Designing a minibinder against an OmpR/PhoB-type domain

The target is an OmpR/PhoB-type domain-containing protein, and the sequence used here may represent just one domain of it. Its site combines a strand near the N-terminus with neighbouring helices and loops.

Target sequence: MPVRYLRVHSKHTVIPDDASRPAAKRQPIPDPPAKGVHVDGEQRIAWVAGRRLTLTFLEFELLAYLVAHPRRVHTRAQLMAAVWGQPPVGDIRTVDVHVARLRRKLGPDHRATIATVRQVGYTFDPRLAKS

The 82-residue starting minibinder: EQEYEDGGVILRIRLDGDILYIEIEADGKTYPATINLNDEYFAKEYEDGNVYVDFEKEGNELIIYVIRLENRILVEFTLEWQ

Here is the predicted structure of the unmutated complex.
């Protein structure tokens, strides 16, 4: 069926900047950690088991937030506010989309580290990686 | 062809049959995407040091996130069609 109508909505916000984050200086890239999921917020680099991840801006922001707060359970609303700003821009379902994208990019041995907590939200638990 | 503006970002769209032609303009640069509306999934991103653009399509909805990186303004365009 041809498209009968197309509707466009827009909005904008200022996304949070970590006020405690120091001004980044250009630095050599450190050797990646051999195990686990790691994030360097200053250089915006993420690794899983020594492999550098290629992440979109929002995927990186979400992963960085989760890794910085391990074993804490976050609601979808909390993740929206932390990553997509206040007031949050976007639909709460976008959290689910980005979690799915992160799990795929983490790979089969590490996707379980981002765990669903049924009826609550998501958590990052590095102990759930396959060895 | 239609044009929308929010947060210093311009969205231009043109629909030709089932093909949606999109252009994002921000900070003097343009970021095109071409989307077949019959495809179940589409994703595309740009990052050039000043602007980040992310296209996310699911079903009859396309969400476009544009971040102007220097001032961290996040703009969302949501396109819905039938």
């Amino acid at each position: 069926m041809p498209v009968r109508y197309l509707r466009v909505h827009s909005k904008h916000t200022v996304i949070p900047d970590d006020a405690s984050r120091p001004a980044a200086k250009r630095q050599p890239i450190p050797d990646p950690p051999a195990k686990g999921v790691h994030v360097d917020g200053e250089q915006r680099i993420a690794w899983v088991a020594g492999r550098r991840l290629t992440l979109t801006f929002l995927e990186f922001e979400l992963l960085a937030y989760l890794v910085a707060h391990p074993r804490r359970v976050h609601t979808r609303a909390q993740l929206m506010a932390a990553v997509w700003g206040q007031p949050p821009v976007g639909d709460i379902r976008t959290v689910d989309v980005h979690v799915a994208r992160l799990r795929r990019k983490l790979g089969p041995d590490h996707r379980a580290t981002i765990a669903t907590v049924r009826q609550v939200g998501y958590t990052f638990d590095p102990r759930l990686a396959k060895s | 062809e239609q044009e929308y503006e929010d947060g210093g970002v311009i969205l231009r769209i043109r629909l030709d049959g089932d093909i949606l032609y999109i252009e994002i303009e921000a900070d003097g640069k343009t970021y095109p995407a071409t989307i077949n509306l019959n495809d179940e999934y589409f994703a595309k991103e740009y990052e050039d040091g000043n602007v980040y653009v992310d296209f996310e399509k699911e079903g009859n909805e396309l969400i476009i996130y544009v971040i102007r990186l220097e001032n961290r303004i996040l703009v969302e365009f949501t396109l819905e069609w039938q």

Nothing here has been measured: the structures are predictions, and every judgement about binding is drawn from them.

In the starting model, the binder's C-terminal strand, R72 to Q82, pairs through backbone hydrogen bonds with the target's R4 to I15. Adjacent binder strands face the target's F57, L58, W84, T94 and R101. All substitutions are in the binder, and each mutant is built on and compared with the working design, meaning the best so far.

What does Y41D/T78L do, given that Y41, in a loop, only grazes target R101 and T78 pairs with the backbone of target H9? It is predicted to be neutral, and the working design stays as it is. L78 keeps the pairing and also rests against H9, while D41 has no lasting contact. Backbone pairing probably tolerates some change of side chain here.

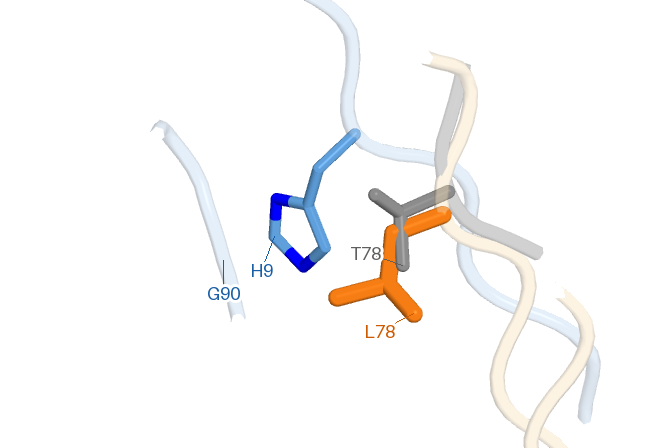
T78L is shown with the old side chain in gray, the new one in orange, and target H9 and G90 in blue. Dashes in these pictures mark polar contacts in a single prediction; a bond that most other predictions lack is treated as absent in the text.

On the binder's sixth strand, E56 forms a salt bridge with target R101, and E58 has no stable partner. How does E56I/E58F fare? It outperforms in silico and becomes the working design. I56 gives up the bridge to touch target V97, and F58 lies against target R93 and V97. Covering this helix with nonpolar side chains likely repays the lost charge pair, though the two contributions are not separated here.

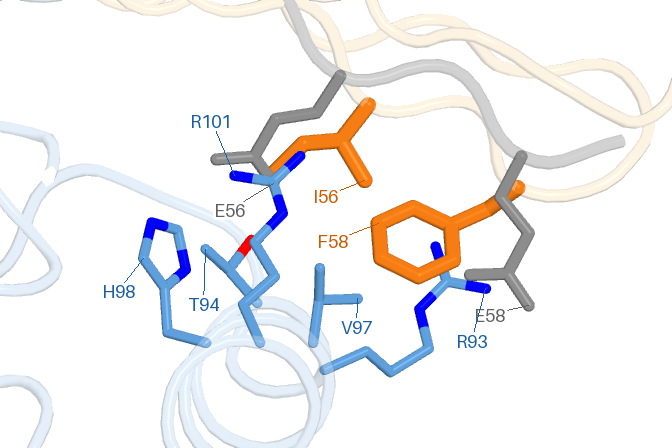
E56I/E58F with target R93, T94, V97, H98 and R101.

What happens with E47Q/L69F, where E47 on the fifth strand has no persistent contact and loop residue L69 touches target F57? Predicted binding is reduced, so the mutant is dropped. Q47 hydrogen-bonds to the backbone of F57, and F69 still meets that residue, but the binder's I67 and R72 lose their packing with target I15. The larger ring may disturb this corner, although either substitution could be responsible.

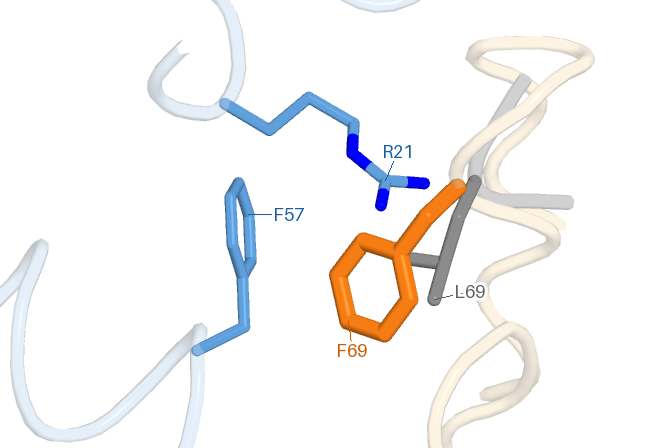
L69F beside target R21 and F57.

Binder D54 forms a salt bridge with target R101, while E76, on the pairing strand, bonds to the backbones of target K11 and G90 and touches V89. What follows from D54E/E76Q? Predicted binding is greatly improved, and both substitutions are carried forward. E54 keeps the bridge and adds a hydrogen bond to target H98, and Q76 retains only the K11 pairing. Glutamate's extra reach may help, as may removing a negative charge near target D91.

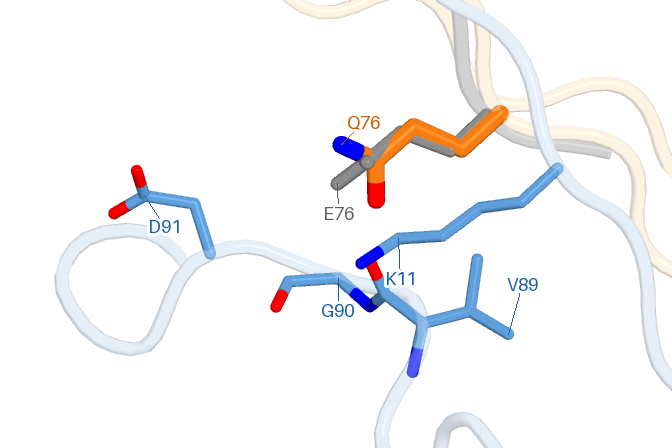
E76Q with target K11, V89, G90 and D91.

How does F58W, which enlarges the ring lying on target R93 and V97, compare? It is far inferior by the score, and F58 stays. W58 holds no consistent contact with the target, suggesting that the bulkier indole cannot settle where the phenyl ring does.

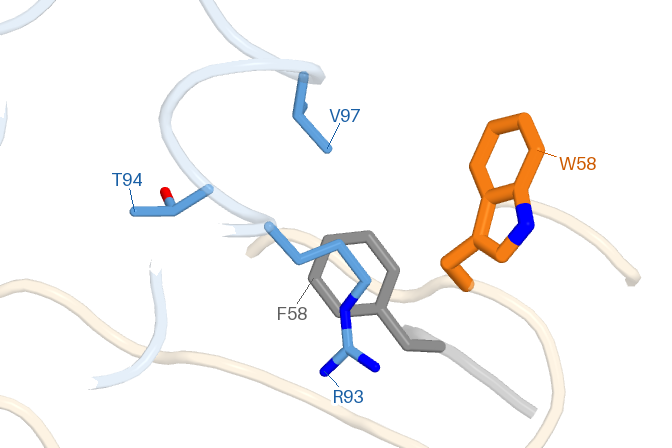
F58W near target R93, T94 and V97.

Binder E47 now brushes target L55, T56 and F57, and I67 on the seventh strand sits against target I15, F57 and L58. What is the effect of E47Q/I67V? Predicted binding is essentially unchanged, and neither is kept. Q47 only skims F57, while V67 holds I15 and F57 but no longer reaches L58. Both changes may be mild, or their effects may cancel.

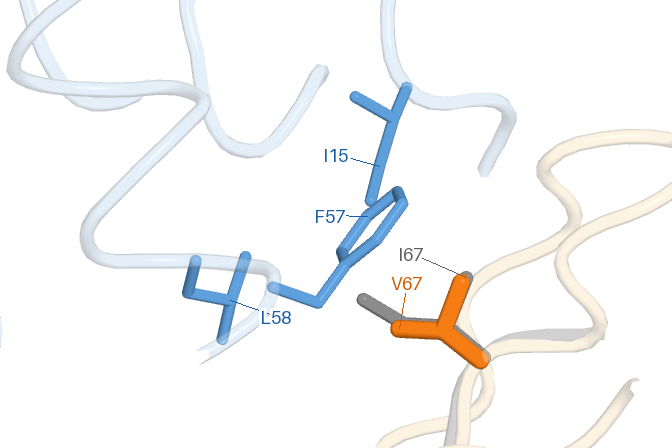
I67V with target I15, F57 and L58.

What about E47M, replacing the same glutamate at the fringe of target L55, T56 and F57? It is predicted to be deleterious and is set aside. M47 does lie against F57, so added contact alone does not explain the result. This edge position may prefer a polar side chain.

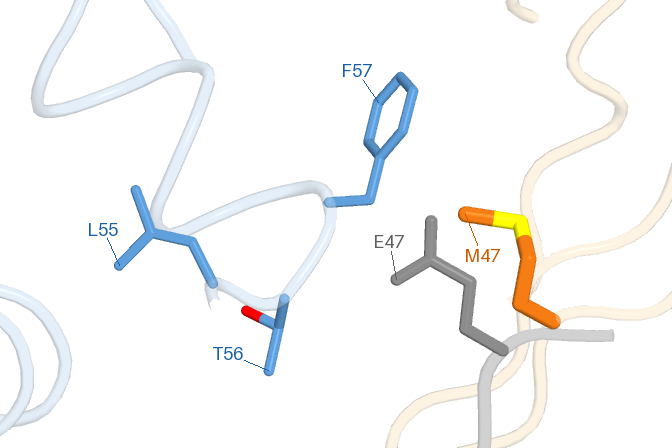
E47M alongside target L55, T56 and F57.

On the binder's seventh strand, I63 touches target D91, and I67 meets target I15, F57 and L58. How does I63S/I67N perform? It underperforms badly in silico, and both isoleucines remain. S63 and N67 make only glancing contacts, and the binder's Y52 and L69 also lose their hold on F57. Polar replacements probably leave the hydrophobic patch poorly covered, though the cost cannot be divided between them.

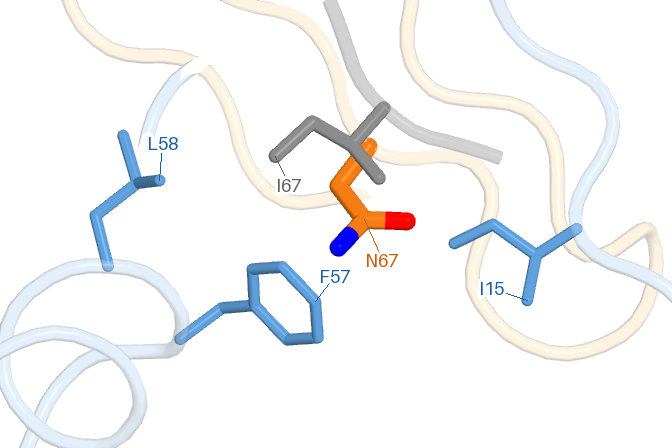
I67N with target I15, F57 and L58.

What does F58D/E80V do, with F58 lying on target R93 and V97 and E80 paired with the backbone of target R7? Predicted binding is sharply reduced, and the mutant is discarded. V80 preserves the pairing, while D58 forms a salt bridge with R93 but leaves V97. A charge pair may be a poor exchange for the ring's nonpolar cover, although E80V could contribute too.

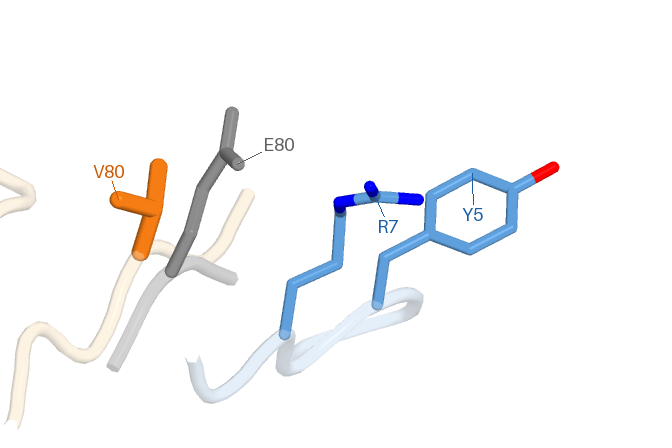
E80V beside target Y5 and R7.

Binder Y65, on the seventh strand, rests on target W84 and hydrogen-bonds to target T94, and Q76 pairs with target K11. Where does Y65H/Q76R stand? It is inferior by the score and is not adopted. H65 keeps W84 but loses T94, whereas R76 adds contact with target Q86 and a bond to the backbone of target V89. Histidine may be too short to span tyrosine's partners, but its effect is not isolated.

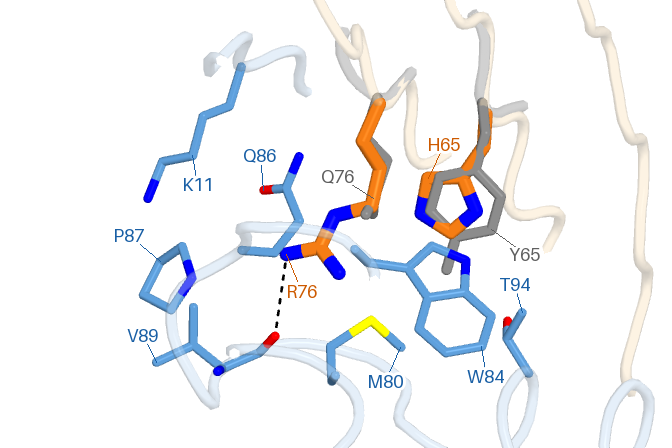
Y65H/Q76R among target residues including K11, W84, Q86, V89 and T94.

On the sixth strand, binder Y52 lies across target T56, F57 and L58. What comes of Y52D? It is predicted to be beneficial and joins the working design. D52 loses L58, stays against T56 and F57, and hydrogen-bonds to the backbone of F57, while binder E54 gains a bond to T56. Because F57 lies at the start of a helix, where backbone NH groups are often exposed, a short carboxylate plausibly caps it.

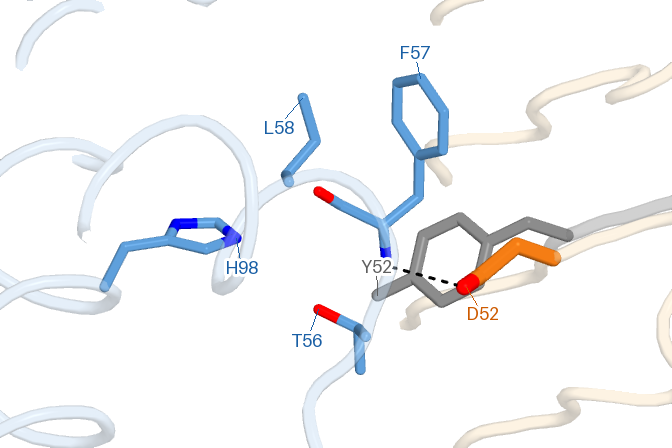
Y52D with target T56, F57, L58 and H98.

How does G49E fare, at a loop glycine with no regular target partner? It comes out about level by the score, so G49 is retained. E49 finds no partner either, which probably explains the result despite some reshuffling of contacts elsewhere.

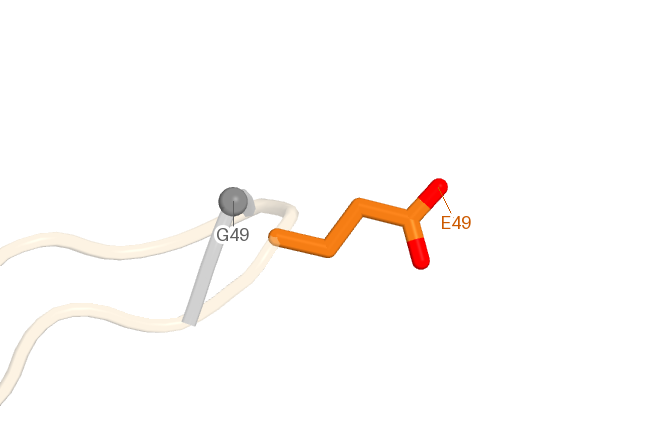
G49E, with no target residue close enough to be drawn.

Binder E61 forms a salt bridge with target R93 but sits near the like charge of target D91, and L69 touches target F57. What results from E61K/L69Y? The pair is predicted to be strongly deleterious and is left behind. K61 bridges to D91 instead, and Y69 still touches F57, but packing is lost between binder D52 and F57, and between binder I56 and F58 and target T94. The exchanged bridge, the larger loop residue or both may shift the sheet.

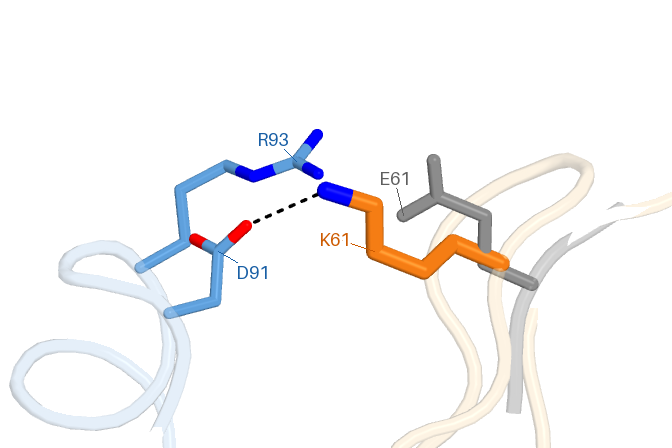
E61K with target D91 and R93.

Binder E54 hydrogen-bonds to target T56 and H98 and pairs with the charge of target R101, while binder E61 bridges to target R93. How does E54G/E61R compare? It underperforms by a wide margin in silico, and both glutamates stay. Neither new residue keeps a dependable contact, and binder F58 comes away from target V97. Losing these polar links is the likely cause, and glycine may also loosen the strand.

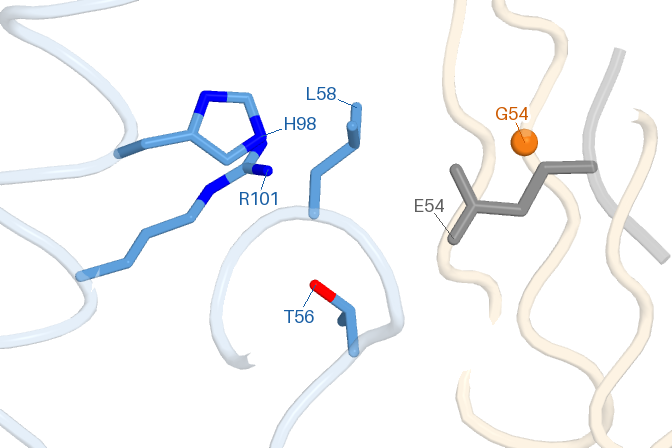
E54G with target T56, L58, H98 and R101.

What does V75I do on the pairing strand, where valine leans on target H12? Predicted binding is about the same, and V75 remains. I75 touches the same histidine, so the extra carbon seems to find little more to cover.

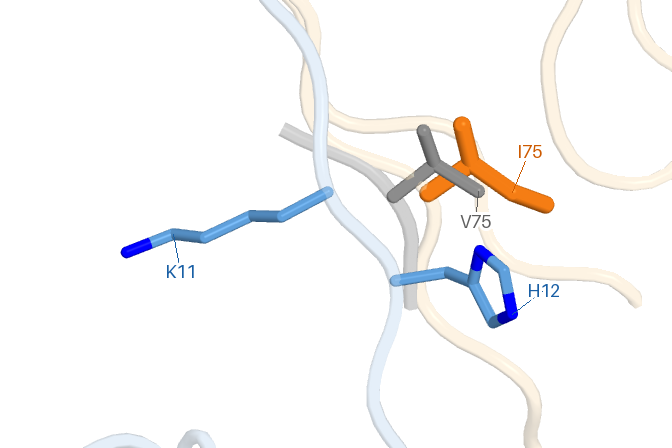
V75I beside target K11 and H12.

In the working design, E47 makes only faint contact with target T54, L55 and T56. What does E47Q do alone? It is superior by the score and is carried forward. Q47 hydrogen-bonds to the backbone of L55 and settles against T56. An amide can donate a hydrogen bond where a carboxylate cannot, and it may ease repulsion from binder D52. The earlier mutants containing Q47 had Y52 and a second substitution, either of which could account for their different outcomes.

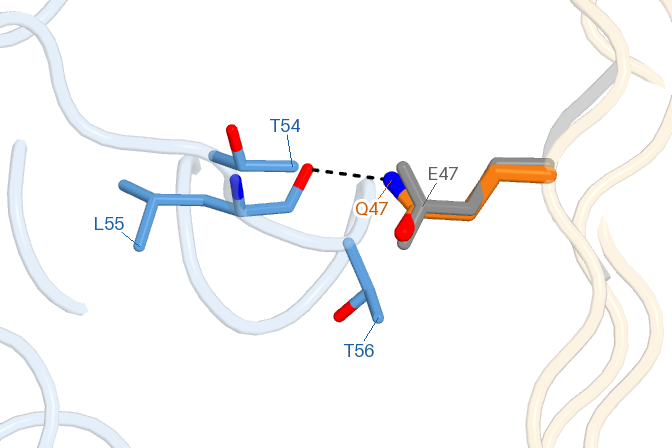
E47Q with target T54, L55 and T56.

Binder Y65 now nestles among target L58, W84, G90, T94 and H98, bonding to T94 and the backbone of target D91. Binder R72 bonds to the backbones of target I15 and P16 and touches target D17 and F57. What is the effect of Y65W/R72E? Predicted binding is greatly reduced, and neither is kept. W65 stays on L58, W84 and T94 without tyrosine's hydrogen bonds. E72 keeps the I15 pairing and bonds to target S20, but brings a negative charge near D17. Lost bonds and repulsion may both contribute.

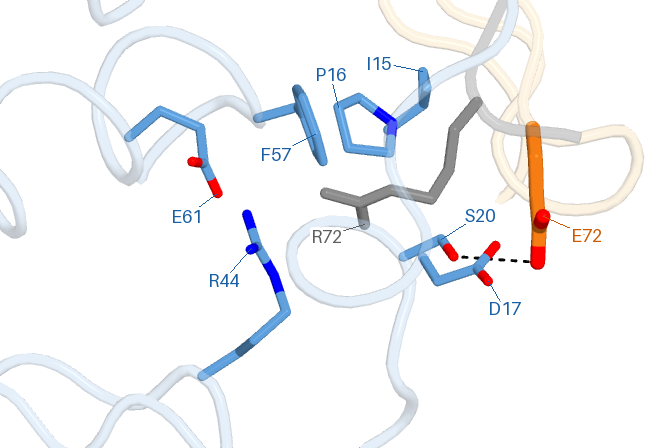
R72E among target residues including I15, P16, D17, S20 and F57.

How does T78W fare, at the threonine whose backbone pairs with target H9? It is far inferior by the score, so T78 stays. W78 keeps the pairing and lies against H9, just as leucine did in a neutral mutant, so the local contacts do not explain the loss. Tryptophan's bulk may shift the binder, as E45, D52 and I56 lose packing with target T56, F57 and T94, respectively.

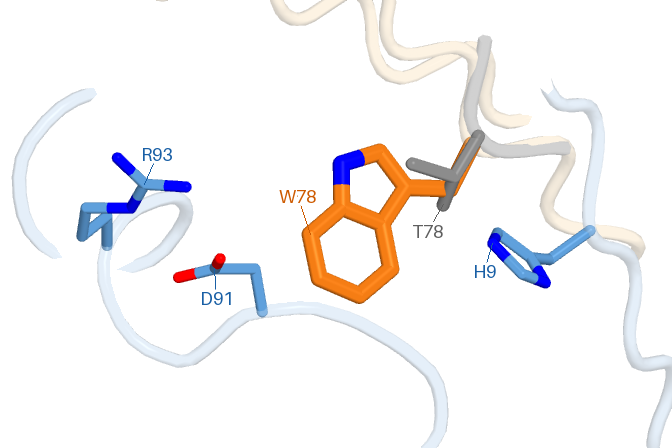
T78W with target H9, D91 and R93.

Binder F58 now covers target R93, T94 and V97. What happens when F58E restores the starting residue? The mutant underperforms in silico and is not adopted. E58 scarcely reaches V97, and binder I56 loses T94. Since this substitution is made alone, it supports the inference that the phenyl ring itself contributes.

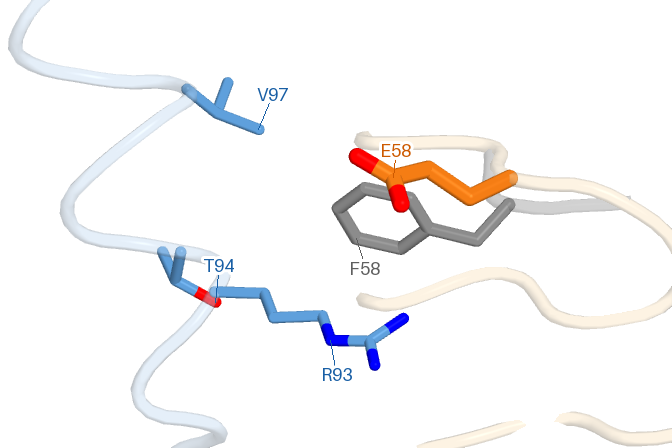
F58E near target R93, T94 and V97.

The best design overall carries E47Q/Y52D/D54E/E56I/E58F/E76Q. It far outperforms the starting design in silico, and its interface is predicted with confidence.

Its sequence: EQEYEDGGVILRIRLDGDILYIEIEADGKTYPATINLNDEYFAKEYQDGNVDVEFIKFGNELIIYVIRLENRILVQFTLEWQ

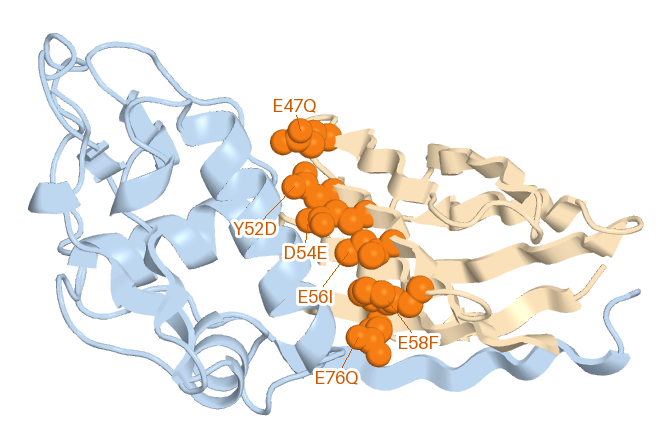
The whole final complex, with the target in pale blue, the binder in pale orange and the side chains that differ from the start as orange spheres.

The predictions favor a binder that pairs a strand with the target's R4 to I15 and spreads its sheet over the adjoining helices. Along that strand, modest changes at binder positions 75 and 78 bring no evident gain, and tryptophan at 78 is best avoided. The best design has glutamine at 76 and arginine at 72, near the target's acidic D91 and D17, though neither position is varied alone.

Over the helices, the models favor nonpolar side chains of fitting size: binder I56 and F58 on target V97, and binder I67 and L69 around target F57. The evidence is clearest at 58, where phenylalanine outperforms both tryptophan and glutamate. Binder Y65 combines a ring against target W84 with a hydrogen bond to target T94.

Around target L55 to F57, the predictions favor well-placed polar groups on the binder: an amide at 47, a short carboxylate at 52, and a longer one at 54 that also reaches target H98 and R101. Methionine at 47 is disfavored. With less certainty, because they appear only in paired substitutions, so are small polar residues at binder positions 63 and 67, aromatics at 69, positive charge at 61, glycine at 54, histidine or tryptophan at 65, and glutamate at 72.